# Mutations in a nanobody against a Myxococcota SCP2 domain

The starting design is a 123-residue nanobody (VHH) directed at an SCP2 domain-containing protein from Myxococcota. How it sits on the target is uncertain, as it has no reliably predicted pose.

Target sequence: MPDAQTSFTQNIPKSIESDLDKARAVDAVFLFRVNGDGGGVWTVNMKDDPGVSEGDSGNAECTIELSTDDWKAMSEKPASAMQLFLQGKIKVTGNALLATKLQSVIG

Starting nanobody: QLQLVESGGGLVQAGGSLRLSCTASGFASAMGWFRQGPGKEREFVASKRSDRGSTNYADSVKGRFTISRDNAKNTLYLQMNSLKSEDTAVYYCAARNRTRFYVRKVEDAFEYWGKGTRVTVSS

Predicted complex (target, then binder):
Amino acid sequence: MPDAQTSFTQNIPKSIESDLDKARAVDAVFLFRVNGDGGGVWTVNMKDDPGVSEGDSGNAECTIELSTDDWKAMSEKPASAMQLFLQGKIKVTGNALLATKLQSVIG
Amino acid sequence: QLQLVESGGGLVQAGGSLRLSCTASGFASAMGWFRQGPGKEREFVASKRSDRGSTNYADSVKGRFTISRDNAKNTLYLQMNSLKSEDTAVYYCAARNRTRFYVRKVEDAFEYWGKGTRVTVSS
């Protein structure tokens, strides 16, 4: 099961590399703050320069904050992202409409 | 091997405008602007790909700065409007031809760097 470290350092970068057009179609830059053991902070560029960088690069349009447990749940079932958001388990700041694209980032 | 030359920096009053240029010695698949203010770490400003993809801007400059690119001239521009004292910095042009899908810092995705052009915004 992918934890946040594996997801952001390996799986998401590989997914972006395998289909750049899909990544660019998301047309957004996300900041993820994953709290708890095995968490971290990552910027995921799904826009003009697709890729993942550690930390906050300062250009994110949408910030997604959640626990490592909720990350794991969402990564296993990306369609659950909206449910987790409605339950208050995912905090979204910035352009919140971009949070509807989380399944495309994770999946 | 790819050389980047910035120009257009200078002294401007707050509220004013400047246009920075960066000419590359050859093709670059992505180009961008970074800046380093007094006593600060270098930070991302804006970037643009050669294929006219979406642009991205740092929150601190969104709505005030516009990045554009003339692919025929290998030249990247940064139109800076409504300048503030906190925009005072050395502005660096950056470029890449390799794609890295994971980096520790966004600036590490860029292979080539100019020497910078200084922008000073007076109050």

All structures and outcomes here are computed, and none has been confirmed by experiment. Numbering is sequential along each chain and follows no antibody scheme. Each variant is built on the running best and compared with it.

## V103F

Swapping in V103F is predicted to weaken binding. Neither the valine nor the bulkier phenylalanine version can be placed reliably on the target, so contacts cannot explain the difference. The starting design remains the running best.

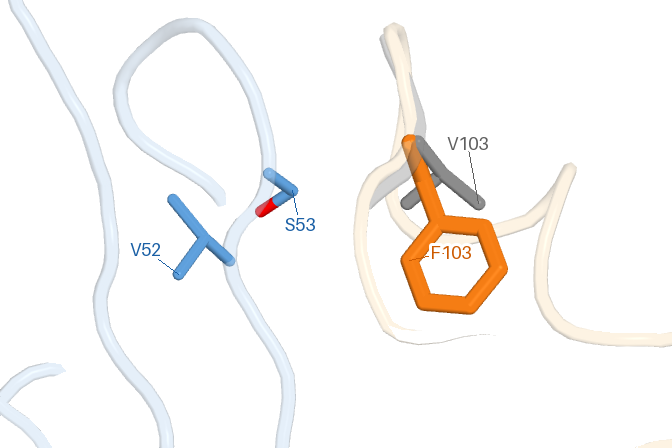
V103F is shown near target Val52 and Ser53, with the old side chain gray, the new one orange and target residues blue. These views use one predicted model apiece and draw its polar contacts as dashes; the text goes by what most predictions agree on, which may be fewer bonds.

## A109R

Modelled with the target, the A109R variant appears to be a stronger binder. The nanobody now takes a defined pose, in which Arg109 forms a salt bridge with target Asp49, rests against target Gly51 and hydrogen-bonds to the target backbone at Pro50, Gly51 and Val52. Arginine's reach, charge and hydrogen-bond donors, all absent in alanine, probably suit this acidic loop and the adjoining strand. A109R is carried forward.

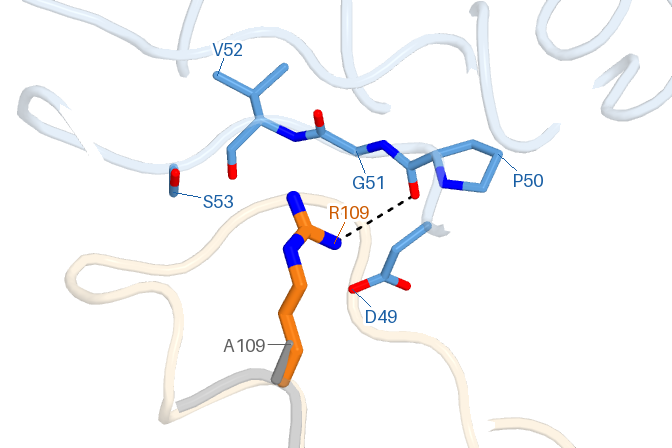
A109R is shown beside target residues Asp49 through Ser53.

## R104L and F110Y

After R104L and F110Y, the predicted interface is plausibly more stable. Binder Leu104 still lies against target Glu54 but gives up arginine's salt bridge, while binder residue 110 only grazes target Asp49 with either ring. These contacts do not explain the gain, and neither mutation can be credited alone. Both are kept.

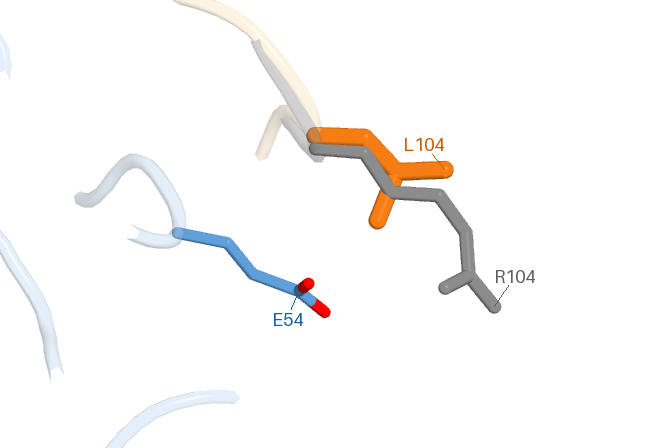
R104L is shown beside target Glu54.

## A30T, R52G and L104R

With A30T, R52G and L104R, we would expect stronger binding than the running best's. Binder Arg104 recovers its salt bridge with target Glu54, while binder positions 30 and 52 make no consistent contact before or after. Elsewhere, binder Arg49 gains a hydrogen bond to the backbone of target Lys47, and binder Ser54 gains one to target Asp27. Glycine may let their loop settle closer, though the three effects cannot be separated. All three mutations are carried forward.

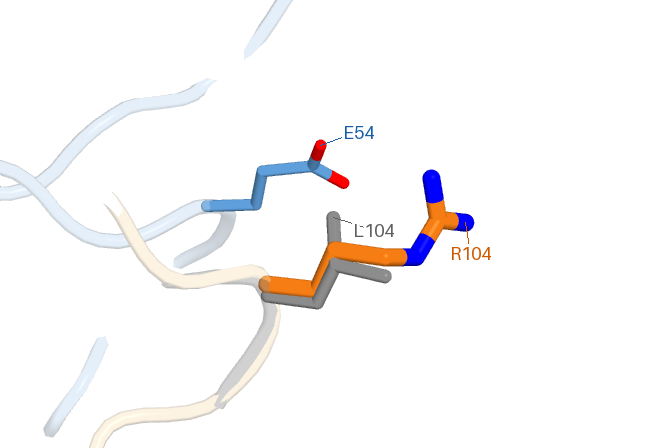
L104R is shown beside target Glu54.

## N56G and R109S

Introducing N56G and R109S is predicted to leave a weaker binder. Binder Asn56 lies against target Asp48 and Asn59 and hydrogen-bonds to the latter's backbone, whereas glycine only brushes Asp48. Binder Ser109 hardly reaches target Asp49, losing arginine's salt bridge and backbone hydrogen bonds. Either shortened side chain could be responsible, and neither is kept.

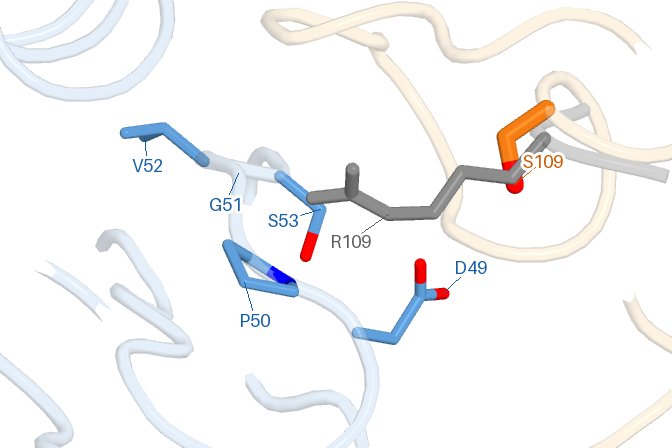
R109S is shown beside target residues Asp49 through Ser53.

## T55H and V103K

The T55H and V103K variant seems, as modelled, a far weaker binder. Binder Val103 pairs its backbone with target Val52 and Glu54 and leans on target Ser53, but lysine retains only the Val52 pairing. Binder position 55 stays marginal to target Lys47 and Asp48, while binder Arg49 and Ser54 lose their hold on target Lys47 and Asp27. Valine's preference for an extended backbone may matter, although histidine could also disturb its own loop. Both mutations are dropped.

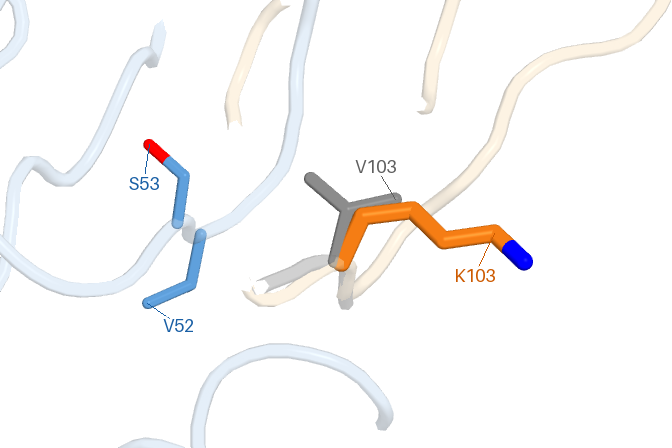
V103K is shown beside target Val52 and Ser53.

## N56W

The interface after N56W is predicted to be far less stable. Binder Asn56 fits against target Asp48 and Asn59, but with tryptophan the complex has no dependable pose. The large indole probably cannot fit among these polar loop residues or reproduce asparagine's hydrogen bond. The running best is unchanged.

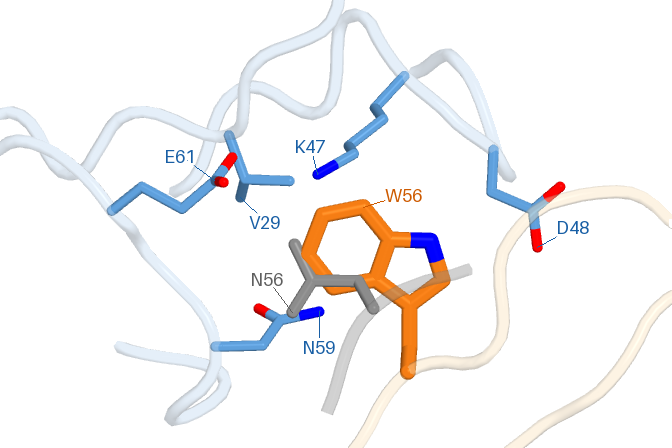
N56W is shown among target Val29, Lys47, Asp48, Asn59 and Glu61.

## S47Y, R49K and R109K

For S47Y, R49K and R109K together, we would expect weaker binding than the running best's. Binder Tyr47 keeps serine's hydrogen bond to target Asp48 and adds packing there and on target Asp49. Binder Lys49 loses arginine's packing against target Arg24, and its hydrogen bond moves along the target backbone from Lys47 to Asp48. Binder Lys109 keeps the salt bridge with target Asp49 but bonds to that residue's backbone instead of the Pro50 to Val52 stretch.

Binder Ser54 and Asn56 also change contacts, with Ser54 losing its bond to target Asp27. Conserving charge may not be enough to replace arginine, but the tyrosine could also contribute. None of the three is retained.

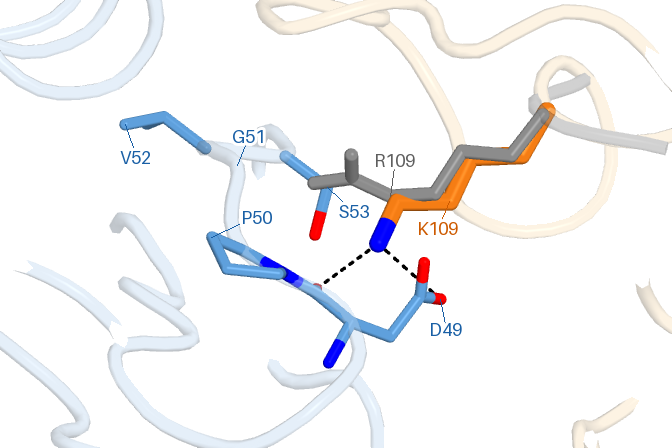
R109K is shown beside target residues Asp49 through Ser53.

## N56T

Swapping in N56T is predicted to strengthen binding. Like asparagine, binder Thr56 contacts target Asp48 and Asn59, and it also reaches target Lys47. It hydrogen-bonds to both Asp48 and Asn59, and its backbone adds a bond to Asp48. A compact side chain bearing both a hydroxyl and a methyl group seems to fit these loops more closely. N56T joins the running best.

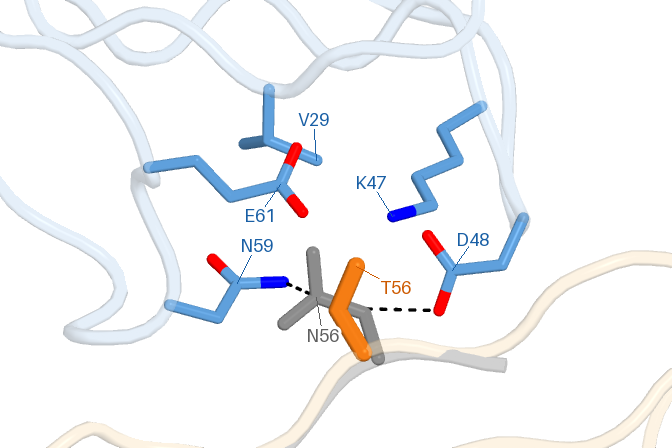
N56T is shown among target Val29, Lys47, Asp48, Asn59 and Glu61.

## R49L, D51T and F101Y

Modelled with the target, the R49L, D51T and F101Y variant appears to bind far more weakly, and its placement is uncertain. In the running best, Phe101 nestles against the target's helical residues Pro13, Ile16, Glu17 and Leu20, a largely nonpolar patch that may disfavor tyrosine's hydroxyl. Leucine also cannot make the hydrogen bond from binder Arg49 to the backbone of target Lys47. Binder Asp51 only skims target Arg24, but no single cause is isolated. The variant is set aside.

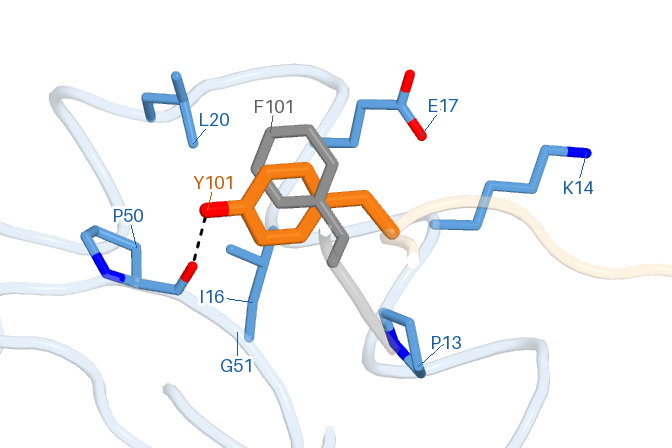
F101Y is shown with target residues including Pro13, Ile16, Glu17 and Leu20.

## T56N, F101L and V103P

After T56N, F101L and V103P, the computed interface is far less stable, with no reliable pose. T56N reverses a favorable mutation, and F101L takes the aromatic ring away from the target helix. Proline lacks the backbone NH that binder Val103 can offer the target strand, so it probably disrupts their pairing. Each could contribute, and none is kept.

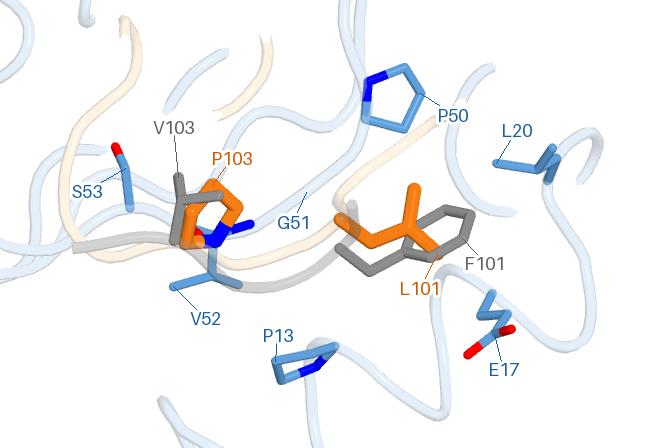
F101L and V103P are laid onto the earlier design's pose, near target Pro13, Glu17, Leu20, Val52 and Ser53.

## R104E

For the R104E variant, we would expect much weaker binding than the running best's. Binder Arg104 forms a salt bridge with target Glu54, whereas the glutamate variant has no well-defined pose. Since leucine appears here in a favorable variant, repulsion between the two carboxylates is a likelier explanation than loss of the bridge alone. Arg104 stays.

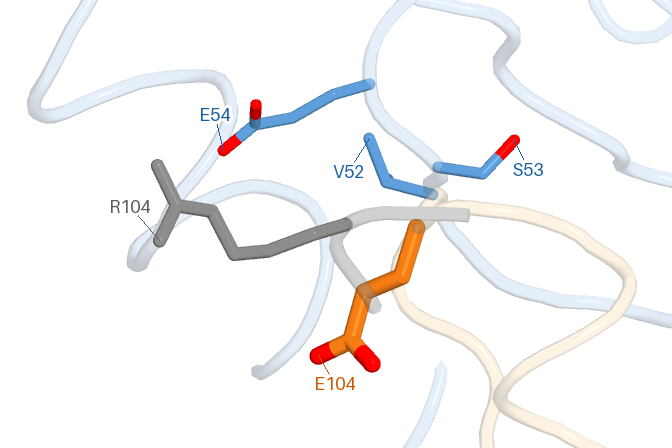
R104E is laid onto the earlier design's pose, beside target Val52, Ser53 and Glu54.

## F101Y, R104S and V106S

Introducing F101Y, R104S and V106S is predicted to weaken binding greatly, and the nanobody can no longer be placed with confidence. The serines cannot reproduce binder Arg104's salt bridge with target Glu54 or binder Val106's nonpolar contact with target Ser57. Tyrosine at binder position 101 again accompanies a large loss, though never on its own. The running best stands.

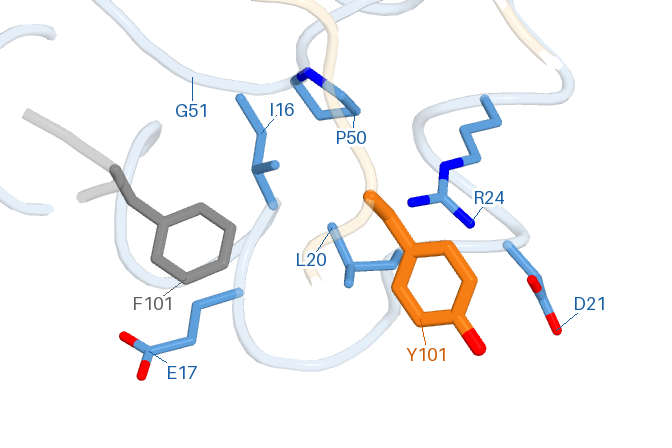
F101Y is laid onto the earlier design's pose, near target Ile16, Glu17, Leu20, Asp21 and Arg24.

## R96W and R104Q

The R96W and R104Q variant seems, as modelled, a much weaker binder, and it lacks a settled pose. Binder Arg96 and Arg104 form salt bridges with target Asp49 and Glu54, respectively, and both replacements are neutral. Reduced charge complementarity is a plausible cause, as is tryptophan's bulk. Both arginines are retained.

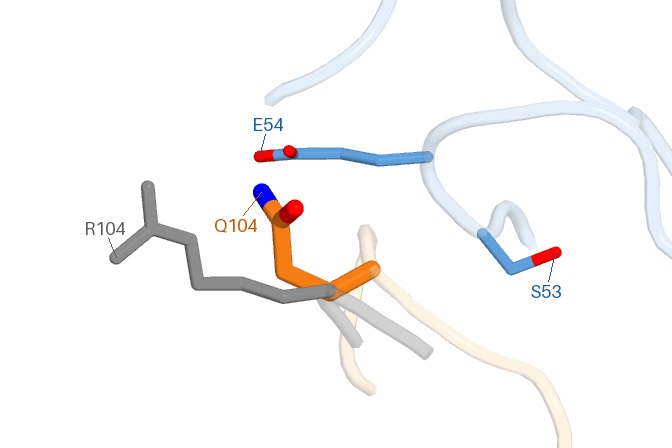
R104Q is laid onto the earlier design's pose, beside target Ser53 and Glu54.

## S47I, R96G and K105E

The interface after S47I, R96G and K105E is predicted to be much less stable, and its geometry is uncertain. Isoleucine cannot make binder Ser47's hydrogen bond to target Asp48, nor glycine binder Arg96's salt bridge with target Asp49. Binder Lys105 scarcely meets target Ser53, but reversing its charge may be unfavorable near an acidic surface. These effects cannot be separated, and the variant is dropped.

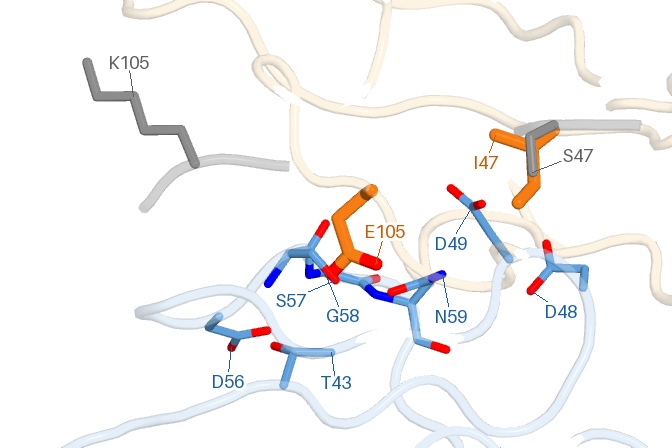
S47I and K105E are laid onto the earlier design's pose, with target residues including Asp48, Asp49, Asp56 and Ser57.

## S54H, K105Q and R109N

With S54H, K105Q and R109N, we would expect far weaker binding than the running best's, and no trustworthy pose emerges. Histidine may crowd the spot where binder Ser54 meets target Asp27 and Lys47. Asparagine lacks the charge and reach with which binder Arg109 engages target Asp49, Gly51 and Val52, while K105Q removes a peripheral charge. Their individual shares are unknown, and none is carried forward.

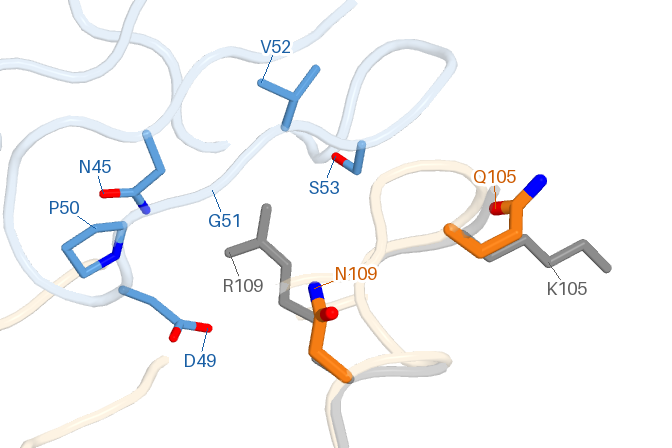
R109N and K105Q are laid onto the earlier design's pose, near target Asn45 and Asp49 through Ser53.

## A30T, R52G, N56T, A109R and F110Y combined

The best design overall is the N56T variant, which also carries A30T, R52G, A109R and F110Y. It has a confidently modelled interface and is predicted to bind far more strongly than the starting design. Of its mutations, only A109R and N56T are assessed singly.

Final nanobody: QLQLVESGGGLVQAGGSLRLSCTASGFASTMGWFRQGPGKEREFVASKRSDGGSTTYADSVKGRFTISRDNAKNTLYLQMNSLKSEDTAVYYCAARNRTRFYVRKVEDRYEYWGKGTRVTVSS

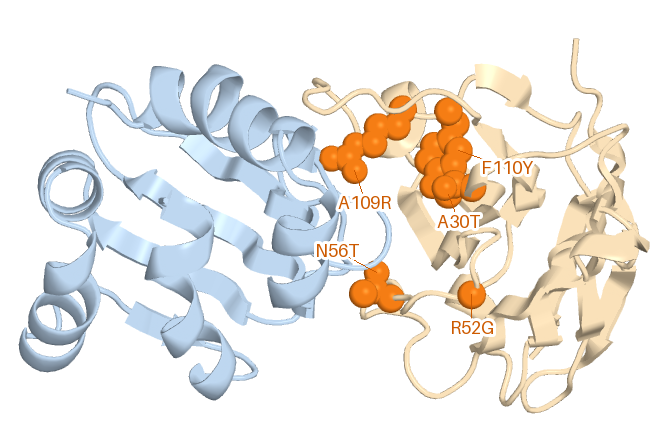
The final complex is shown with the target pale blue, the binder pale orange and side chains that differ from the start as orange spheres.

The predictions favor a binder that pairs its backbone with the target strand at Val52 and Glu54, here through binder Phe101 and Val103. Aromatic side chains accompany this pairing: binder Phe101 covers the helical patch at target Pro13, Ile16 and Leu20, and binder Tyr102, never varied, meets target Phe8, Thr9 and Pro13.

They also favor arginines facing the target's acidic residues, with binder Arg96 and Arg109 at target Asp49 and binder Arg104 at target Glu54, although leucine appears tolerable at 104. Around target Asp27, Lys47, Asp48 and Asn59, the preferred design uses small hydroxyl side chains, namely binder Ser47, Ser54 and Thr56.

The clearest things to avoid in the binder are tryptophan's bulk at 56, a negative charge at 104 and phenylalanine at 103. Less directly, the combined variants argue against replacing Phe101, putting lysine or proline at 103, or giving up the arginines at 49, 96 and 109.